# Side-chain changes in a minibinder against Spore-associated protein A

Target, Spore-associated protein A: MFKKFRTAALLTAALATGSLALASPASAAAPVADYNGVCGSGYGVVNYANIGSKGTVFLTYNNSNGYNCAVTVRANPGSAVEMTVGLKRTSDPASAAEVDSGQYTTYAGPVYRSAAGSCVDWFGNISGTNENRNETNCG

Starting minibinder: MSKEEKQYIWLFVQLVGGPNQERAWAEFFKFLREQREKIRRGEIKKLTEEIYQEFLRELEKELQ

Computed backbone of the complex, before any changes:
């Protein structure tokens, strides 16, 4: 098992008054792939994560129906490679997750889940590079 | 995709990271393909927790 260990936070941020823990977050890297619109009308990108330099997993949301949709998109399409996208509500069991996995040239997905008022967990995988987010977009 | 596969993919996502992740994922996709073939041939009925845990133990040894 390979679990990433987070480096312990540095104590200097413990200055209570100055812990204006209000240090601006670092700017997120721009997506290395472009969202391809496959989730359809009404869905707009609300989050993303780069999968190294290989591509981007996008999380979209449709305000009209309360669904999230996720898609994993390659930065540089080519010969088919293993690609996966997954999406579930945080409260759902793993067996109920929406997952699309296969040998794809351009993208994996789309996958959809009703998620209004719920946090979601989502991930993308391209050729064994994985990126996941848990407990996001809880609106 | 079977619900067992979805479940074990999701569990594997939560478990694997770091410098060996590409190799670990390659072994995992290979493992899934092998289990699908065994199911098709009737050698096993489904992917079980016992089969998954055995794979994890072997993977961990290989990556040491």
């Amino acid at each position: 098992m390979f679990k990433k260990f987070r480096t312990a936070a540095l104590l200097t941020a413990a200055l209570a008054t100055g812990s204006l823990a209000l240090a601006s977050p670092a700017s997120a890297a721009a997506p290395v792939a472009d969202y391809n619109g496959v989730c359809g009308s009404g869905y707009g990108v609300v989050n993303y994560a780069n999968i190294g330099s290989k591509g981007t997993v996008f999380l979209t949301y449709n305000n009209s129906n309360g669904y999230n949709c996720a898609v994993t998109v390659r930065a540089n399409p080519g010969s088919a490679v293993e690609m996966t996208v997954g999406l579930k509500r945080t409260s759902d069991p793993a067996s109920a997750a929406e997952v699309d996995s296969g040998q794809y040239t351009t993208y994996a997905g789309p996958v959809y889940r009703s998620a209004a008022g719920s946090c979601v967990d989502w991930f993308g995988n391209i050729s064994g590079t994985n990126e996941n987010r848990n407990e996001t977009n809880c609106g | 995709m079977s619900k067992e596969e979805k479940q074990y993919i999701w569990l594997f996502v939560q478990l694997v990271g770091g410098p060996n992740q590409e190799r670990a994922w390659a072994e995992f996709f290979k493992f899934l393909r092998e289990q699908r073939e065994k199911i098709r041939r009737g050698e096993i009925k489904k992917l079980t927790e016992e089969i998954y845990q055995e794979f994890l133990r072997e993977l961990e040894k290989e990556l040491q």

All structures and binding outcomes here are computed, and none is measured in an experiment.

## Helix 2 and the target surface around N125

The first mutant changes the binder's W to D at position 25 and R to S at position 33. W25 lies against target N125, G128 and N130, while R33 forms a salt bridge with target E82. Predicted affinity falls sharply, so the starting sequence remains the working design. D25 hydrogen-bonds to target N125 but loses N130, and S33 has no stable partner. Losing the broad ring, the charge pair or both probably accounts for the fall.

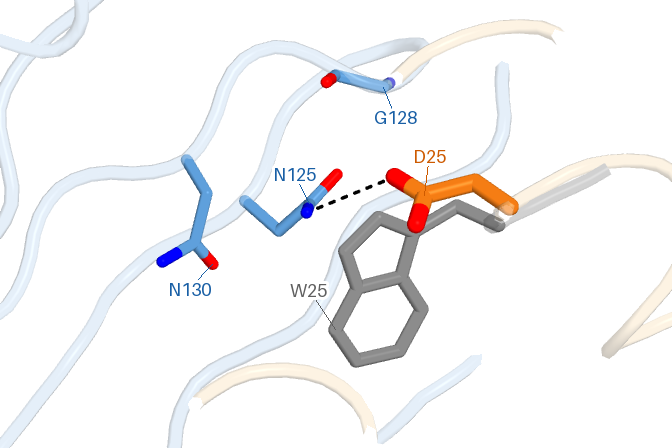
W to D at position 25 beside target N125, G128 and N130, with the old side chain gray, the new one orange and target residues blue. In every panel, a dashed line is a polar contact in that particular model; the description keeps to bonds found in a majority of the models.

The next combines K to H at position 3, G to S at 17, F to L at 29 and L to V at 56. Of these binder residues, only F29 makes firm contact, with target E82 and N125. Computed binding is essentially unchanged, and the mutant is not kept. L29 still meets target E82, and S17 hydrogen-bonds to the backbone of target K4. An aromatic ring at position 29 appears dispensable.

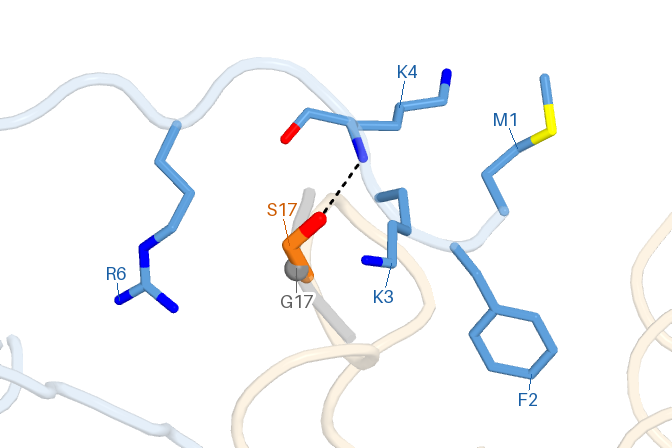
G to S at position 17, with target M1 through K4 and R6.

## Helix 1 and the adjoining loop

W to Y at position 10 comes with Q to L at 14, G to K at 18 and N to S at 20. Binder W10 nestles among target G86, L87, K88, A94, A97, V99, D121 and F123, and Q14 hydrogen-bonds to target N134; the two loop residues make little or no contact. The modelled interface deteriorates greatly, and the working design stands. The binder shifts, with Y10 retaining only target K88, A97 and F123, and L14 disengaged. K18 pairs with target E131 but sits near the like charge of R133. The smaller tyrosine ring may underfill the site.

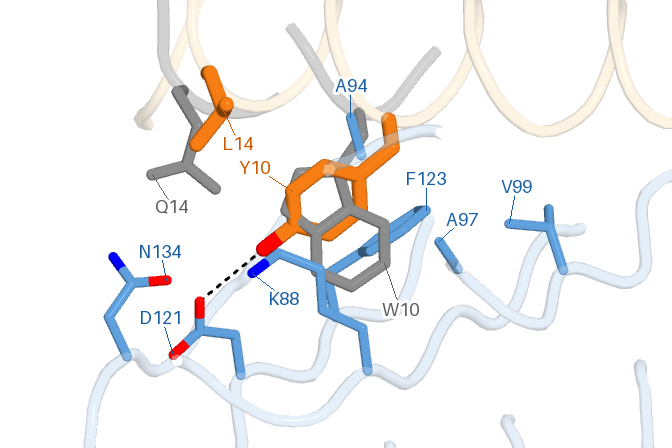
W to Y at position 10 and Q to L at 14, with target K88, A97, F123 and N134.

Another mutant carries V to I at position 13 and L to F at 15. Binder V13 rests on target F123 and N132, and L15 grazes target F2 and K3. The pair is predicted to weaken binding and is dropped. I13 keeps the same partners, F15 finds none, and binder Q14 loses its hydrogen bond. These contacts do not clearly explain the decline.

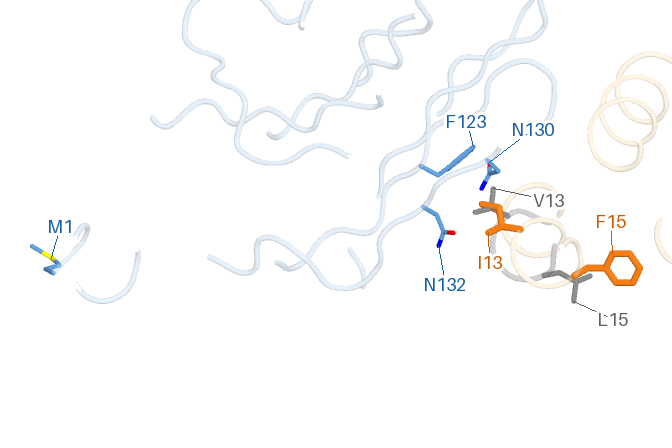
V to I at position 13 and L to F at 15, near target F123, N130 and N132.

In the binder's loop, V to Y at position 16 accompanies G to T at 17. V16 has no lasting contact, and G17 only brushes target K4. Predicted affinity holds level, and neither substitution is adopted. Neither new side chain engages the target, which may explain the tolerance, although the binder shifts.

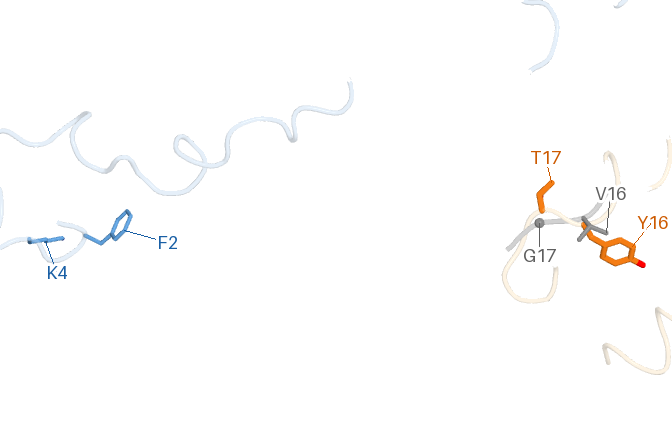
V to Y at position 16 and G to T at 17, with target F2 and K4.

An acidic set follows: K to E at position 3, Q to E at 7, and Q to D at both 14 and 21. Binder K3 skims target S95, Q7 lies on A94 and S95, and Q14 and Q21 hydrogen-bond to target N134 and the N130 backbone, respectively. The modelled interface is about as good as before, and the working design stays. E7 preserves the packing, while both hydrogen bonds disappear, suggesting that neither is essential here.

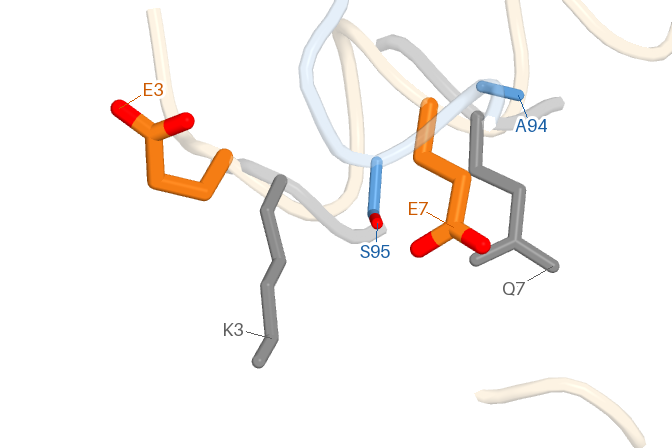
Q to E at position 7 and K to E at 3, beside target A94 and S95.

Q to M at position 14 is next joined by F to L at 29, L to T at 56 and E to D at 60. Binder Q14 bonds to target N134, F29 covers target E82 and N125, E60 bonds to the target M1 backbone, and L56 has no partner. Computed binding scarcely moves, and nothing is carried forward. M14 and D60 make only glancing contacts, and L29 again holds target E82, consistent with leucine being sufficient there.

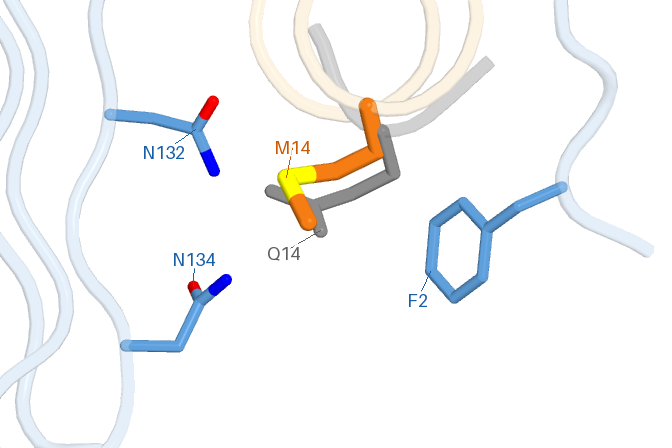
Q to M at position 14, with target F2, N132 and N134.

## The site at target K54, G128 and T129

This mutant has Q to Y at position 7, G to E at 17, E to N at 22 and L to W at 56. Binder E22 forms a salt bridge with target K54, lies against G128 and hydrogen-bonds to T129. Q7 meets target A94 and S95, while G17 and L56 are largely unengaged. Predicted affinity falls, and the set is discarded. In a shifted pose, Y7 keeps its partners, E17 pairs with target R6, and W56 reaches target K3 and F5. N22 only grazes its site, a loss that may outweigh those gains.

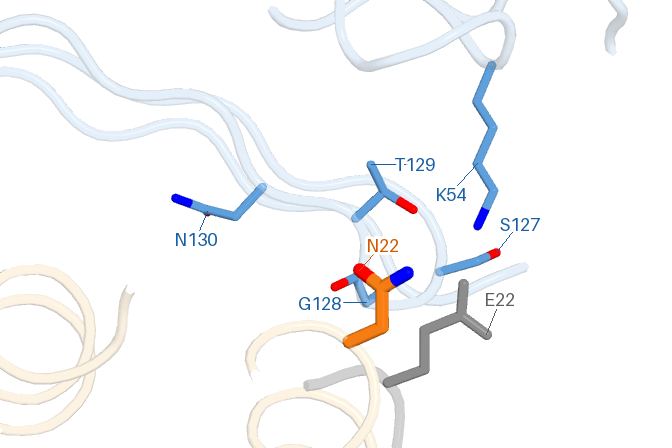
E to N at position 22, with target K54, G128 and T129.

K to Y at position 6 is paired with E to D at 22. Binder K6 leans on target V99, and E22 bridges to target K54. Computed binding goes down steeply, leaving the working design in place. Yet D22 retains the glutamate's contacts, and Y6 adds a hydrogen bond to the target V99 backbone. Binder M1 loses target V99, but the contacts offer no convincing reason for so large a drop.

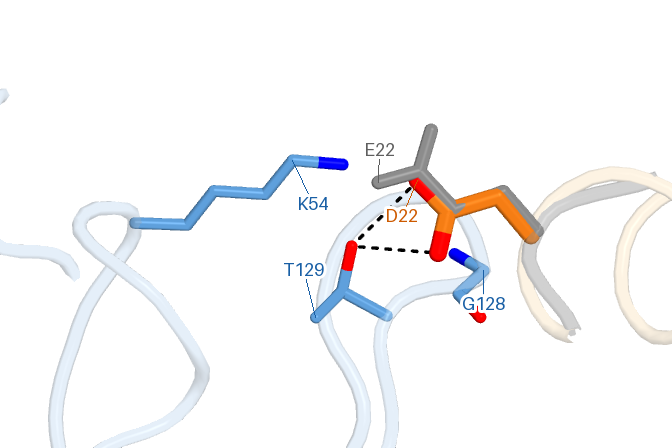
E to D at position 22 near target K54, G128 and T129, with the old binder overlaid on the new pose.

A broader mutant changes Q to M at position 14, E to K at 22, W to D at 25 and F to V at 29. The original residues engage target N134, K54, N125 and E82, respectively, among others. The combination is predicted to weaken binding severely and is not retained. No reliable pose emerges. Plausibly, K22 repels target K54 while the smaller D25 and V29 strip packing surface from helix 2.

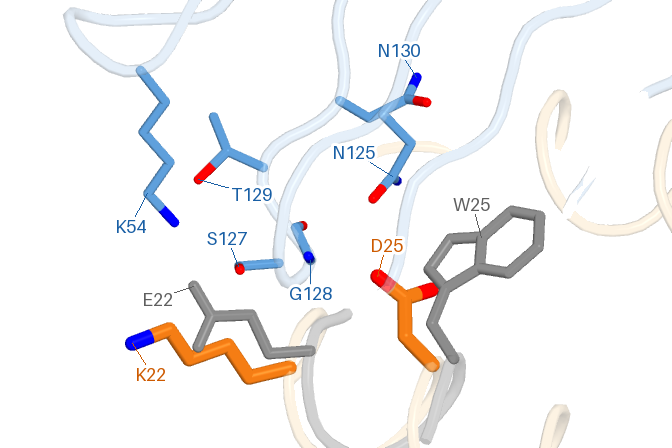
W to D at position 25 and E to K at 22, with target K54, N125, G128 and N130.

E to H at position 22 then appears with L to F at 63. Binder E22 contacts target K54, G128 and T129, whereas L63 has no steady partner. The modelled interface deteriorates, so the pair is set aside. H22 keeps only target G128, and F63 settles against target F5. Histidine lacks the negative charge for the salt bridge, a likely cost.

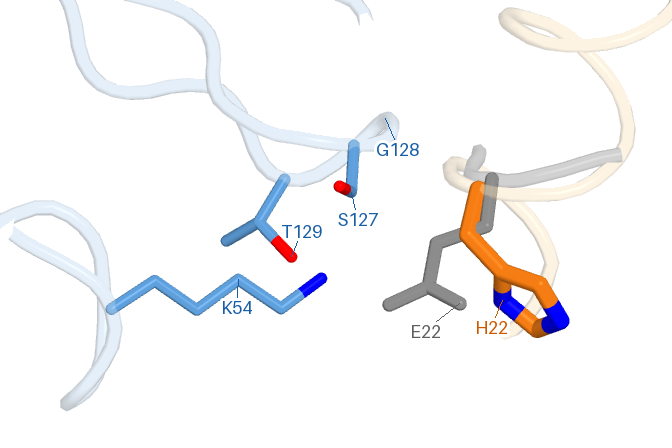
E to H at position 22, beside target K54, G128 and T129.

## The strands around target F123 and the target's N-terminus

I to M at position 9 is combined with P to S at 19. Binder I9 sits on target F123, and P19 makes no stable contact. Predicted affinity rises, and this mutant becomes the working design. M9 stays on target F123 and S19 remains unengaged, while binder W10 gains target W122. Flexible methionine may let helix 1 seat better, or removing proline may relax the loop; the effects cannot be separated.

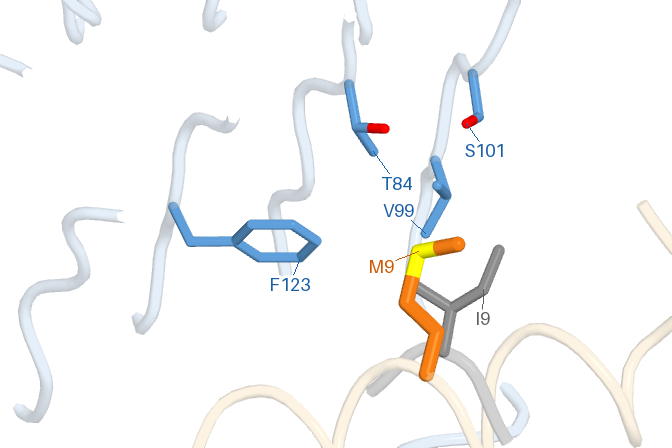
I to M at position 9, with target T84, V99, S101 and F123.

On this background come W to R at position 10 and G to I at 17. Binder W10 fills the site between target G86 and F123, and G17 lightly touches target F5 and R6. Computed binding goes far down, and both substitutions are dropped. The binder moves, and neither new residue holds a contact. Arginine probably suits this site poorly, replacing a broad ring with a positive charge near target K88.

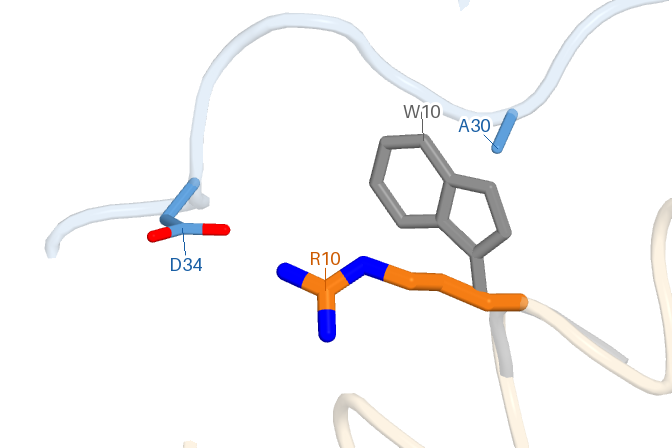
W to R at position 10 with target A30 and D34, the old binder superimposed on the new pose.

The next substitutions are V to H at position 13, L to G at 15, L to P at 56 and E to D at 60. In the working design, V13 contacts target F123, N132 and R6, and the other three rest on target F2. Predicted affinity falls a long way, and the mutant is rejected. H13 spreads across target T84, F123, N125 and N130 in a displaced pose, while G15, P56 and D60 all lose F2. Glycine and proline may also destabilize their helices.

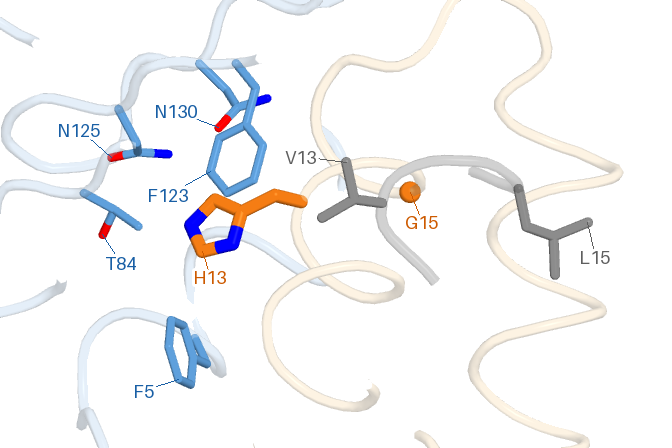
V to H at position 13 and L to G at 15 with target T84, F123 and N125, the old binder overlaid on the new pose.

Q to D at position 14 is coupled with Q to E at 21. These binder glutamines hydrogen-bond to target N134 and the N130 backbone. Computed binding goes down, and the working design is unchanged. E21 keeps its bond, but D14 barely reaches target N134, and binder K6 loses a bond to the target A97 backbone. Because D14 is tolerated in the earlier acidic set, the cause is uncertain.

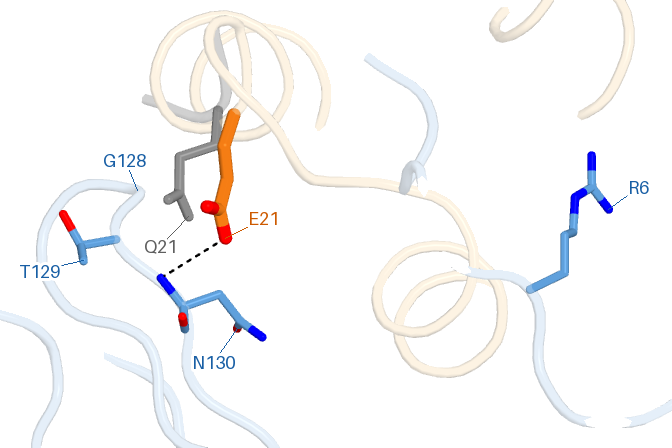
Q to E at position 21, with target R6, T129 and N130.

Another pair is K to Y at position 6 and W to E at 10. Binder K6 bonds to the target A97 backbone, and W10 lies among target residues including L87, D121 and F123. The modelled interface deteriorates drastically, and the pair is not kept. The binder cannot be placed with confidence. Glutamate would likely leave the tryptophan site underfilled and bring negative charge near target D121, although Y6 may contribute too.

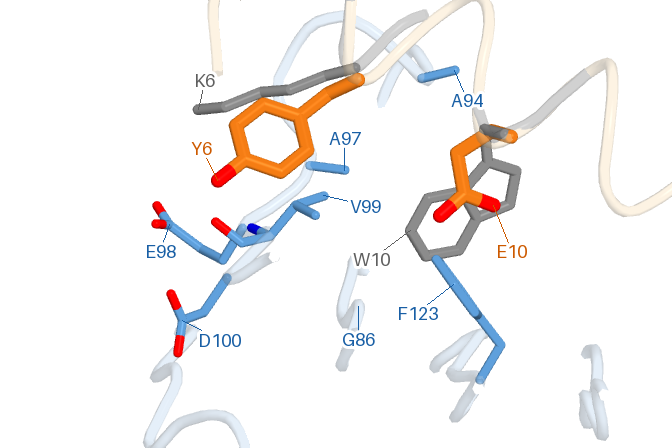
W to E at position 10 and K to Y at 6, placed on the earlier pose beside target G86, A97, V99 and F123.

Near the binder's ends, M to R at position 1 accompanies E to K at 60. Binder M1 lies on target V99, and E60 on target F2. Together they are predicted to weaken binding greatly, and neither is adopted. R1 moves to target S101, K60 disengages, and binder L15 also loses target F2. Reduced packing on hydrophobic target residues is a plausible cause.

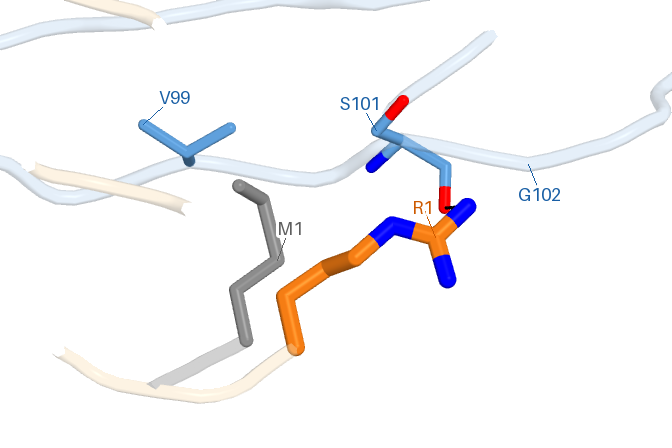
M to R at position 1, near target V99, S101 and G102.

V to M at position 13 comes with G to S at 18, Q to E at 21 and A to S at 26. Binder V13 touches target F123, N132 and R6, Q21 bonds to the target N130 backbone, and G18 and A26 make little or no contact. The modelled interface improves, making this the working design. M13 lies on target F123 and N132, E21 rests against N130, and neither serine has a stable partner. Unbranched methionine may fit where isoleucine and histidine do not, but no mutant isolates this position.

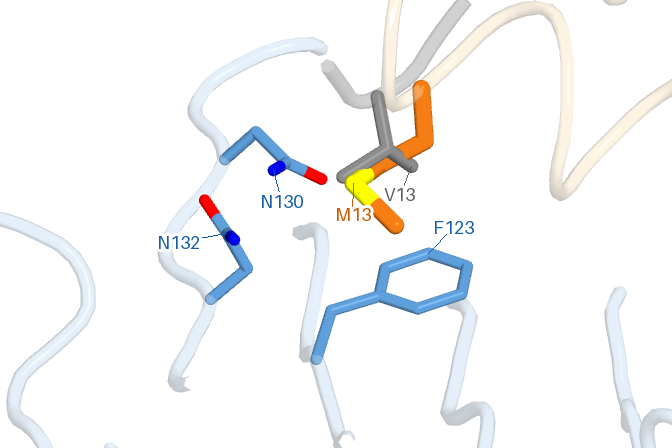
V to M at position 13, with target F123, N130 and N132.

## The whole interface

The best design carries M9, M13, S18, S19, E21 and S26. Its interface is confidently modelled, and its predicted affinity is far above that of the start.

Final sequence: MSKEEKQYMWLFMQLVGSSNEERAWSEFFKFLREQREKIRRGEIKKLTEEIYQEFLRELEKELQ

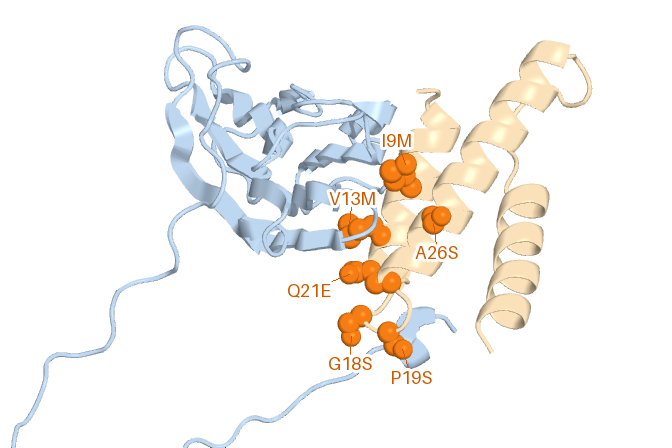
The final complex, with the target pale blue, the binder pale orange and side chains that differ from the start as orange spheres.

The predictions favor a tryptophan at binder position 10, covering the target site formed by G86, L87, K88, A94, A97, D121 and F123. Flexible hydrophobic side chains suit its flanks, with M9 now on target T84 and S101, and M13 on target F123 and N132. On helix 2, they favor glutamate at 22 facing target K54, tryptophan at 25 across target N125, G128 and N130, and arginine at 33 beside target E82; position 29 accepts phenylalanine or leucine. Hydrophobic residues complete the interface, with binder M1 on target V99 and binder L15, L59 and L63 on target F2.

The predictions disfavor smaller or charged residues at binder position 10, aspartate at 25, replacement of E22, tyrosine at 6, helix breakers at 15 and 56, and positive charges at 1 and 60. Since every mutant combines substitutions, these preferences are inferences, best supported at positions 10, 22 and 25, where every replacement accompanies weaker predicted binding.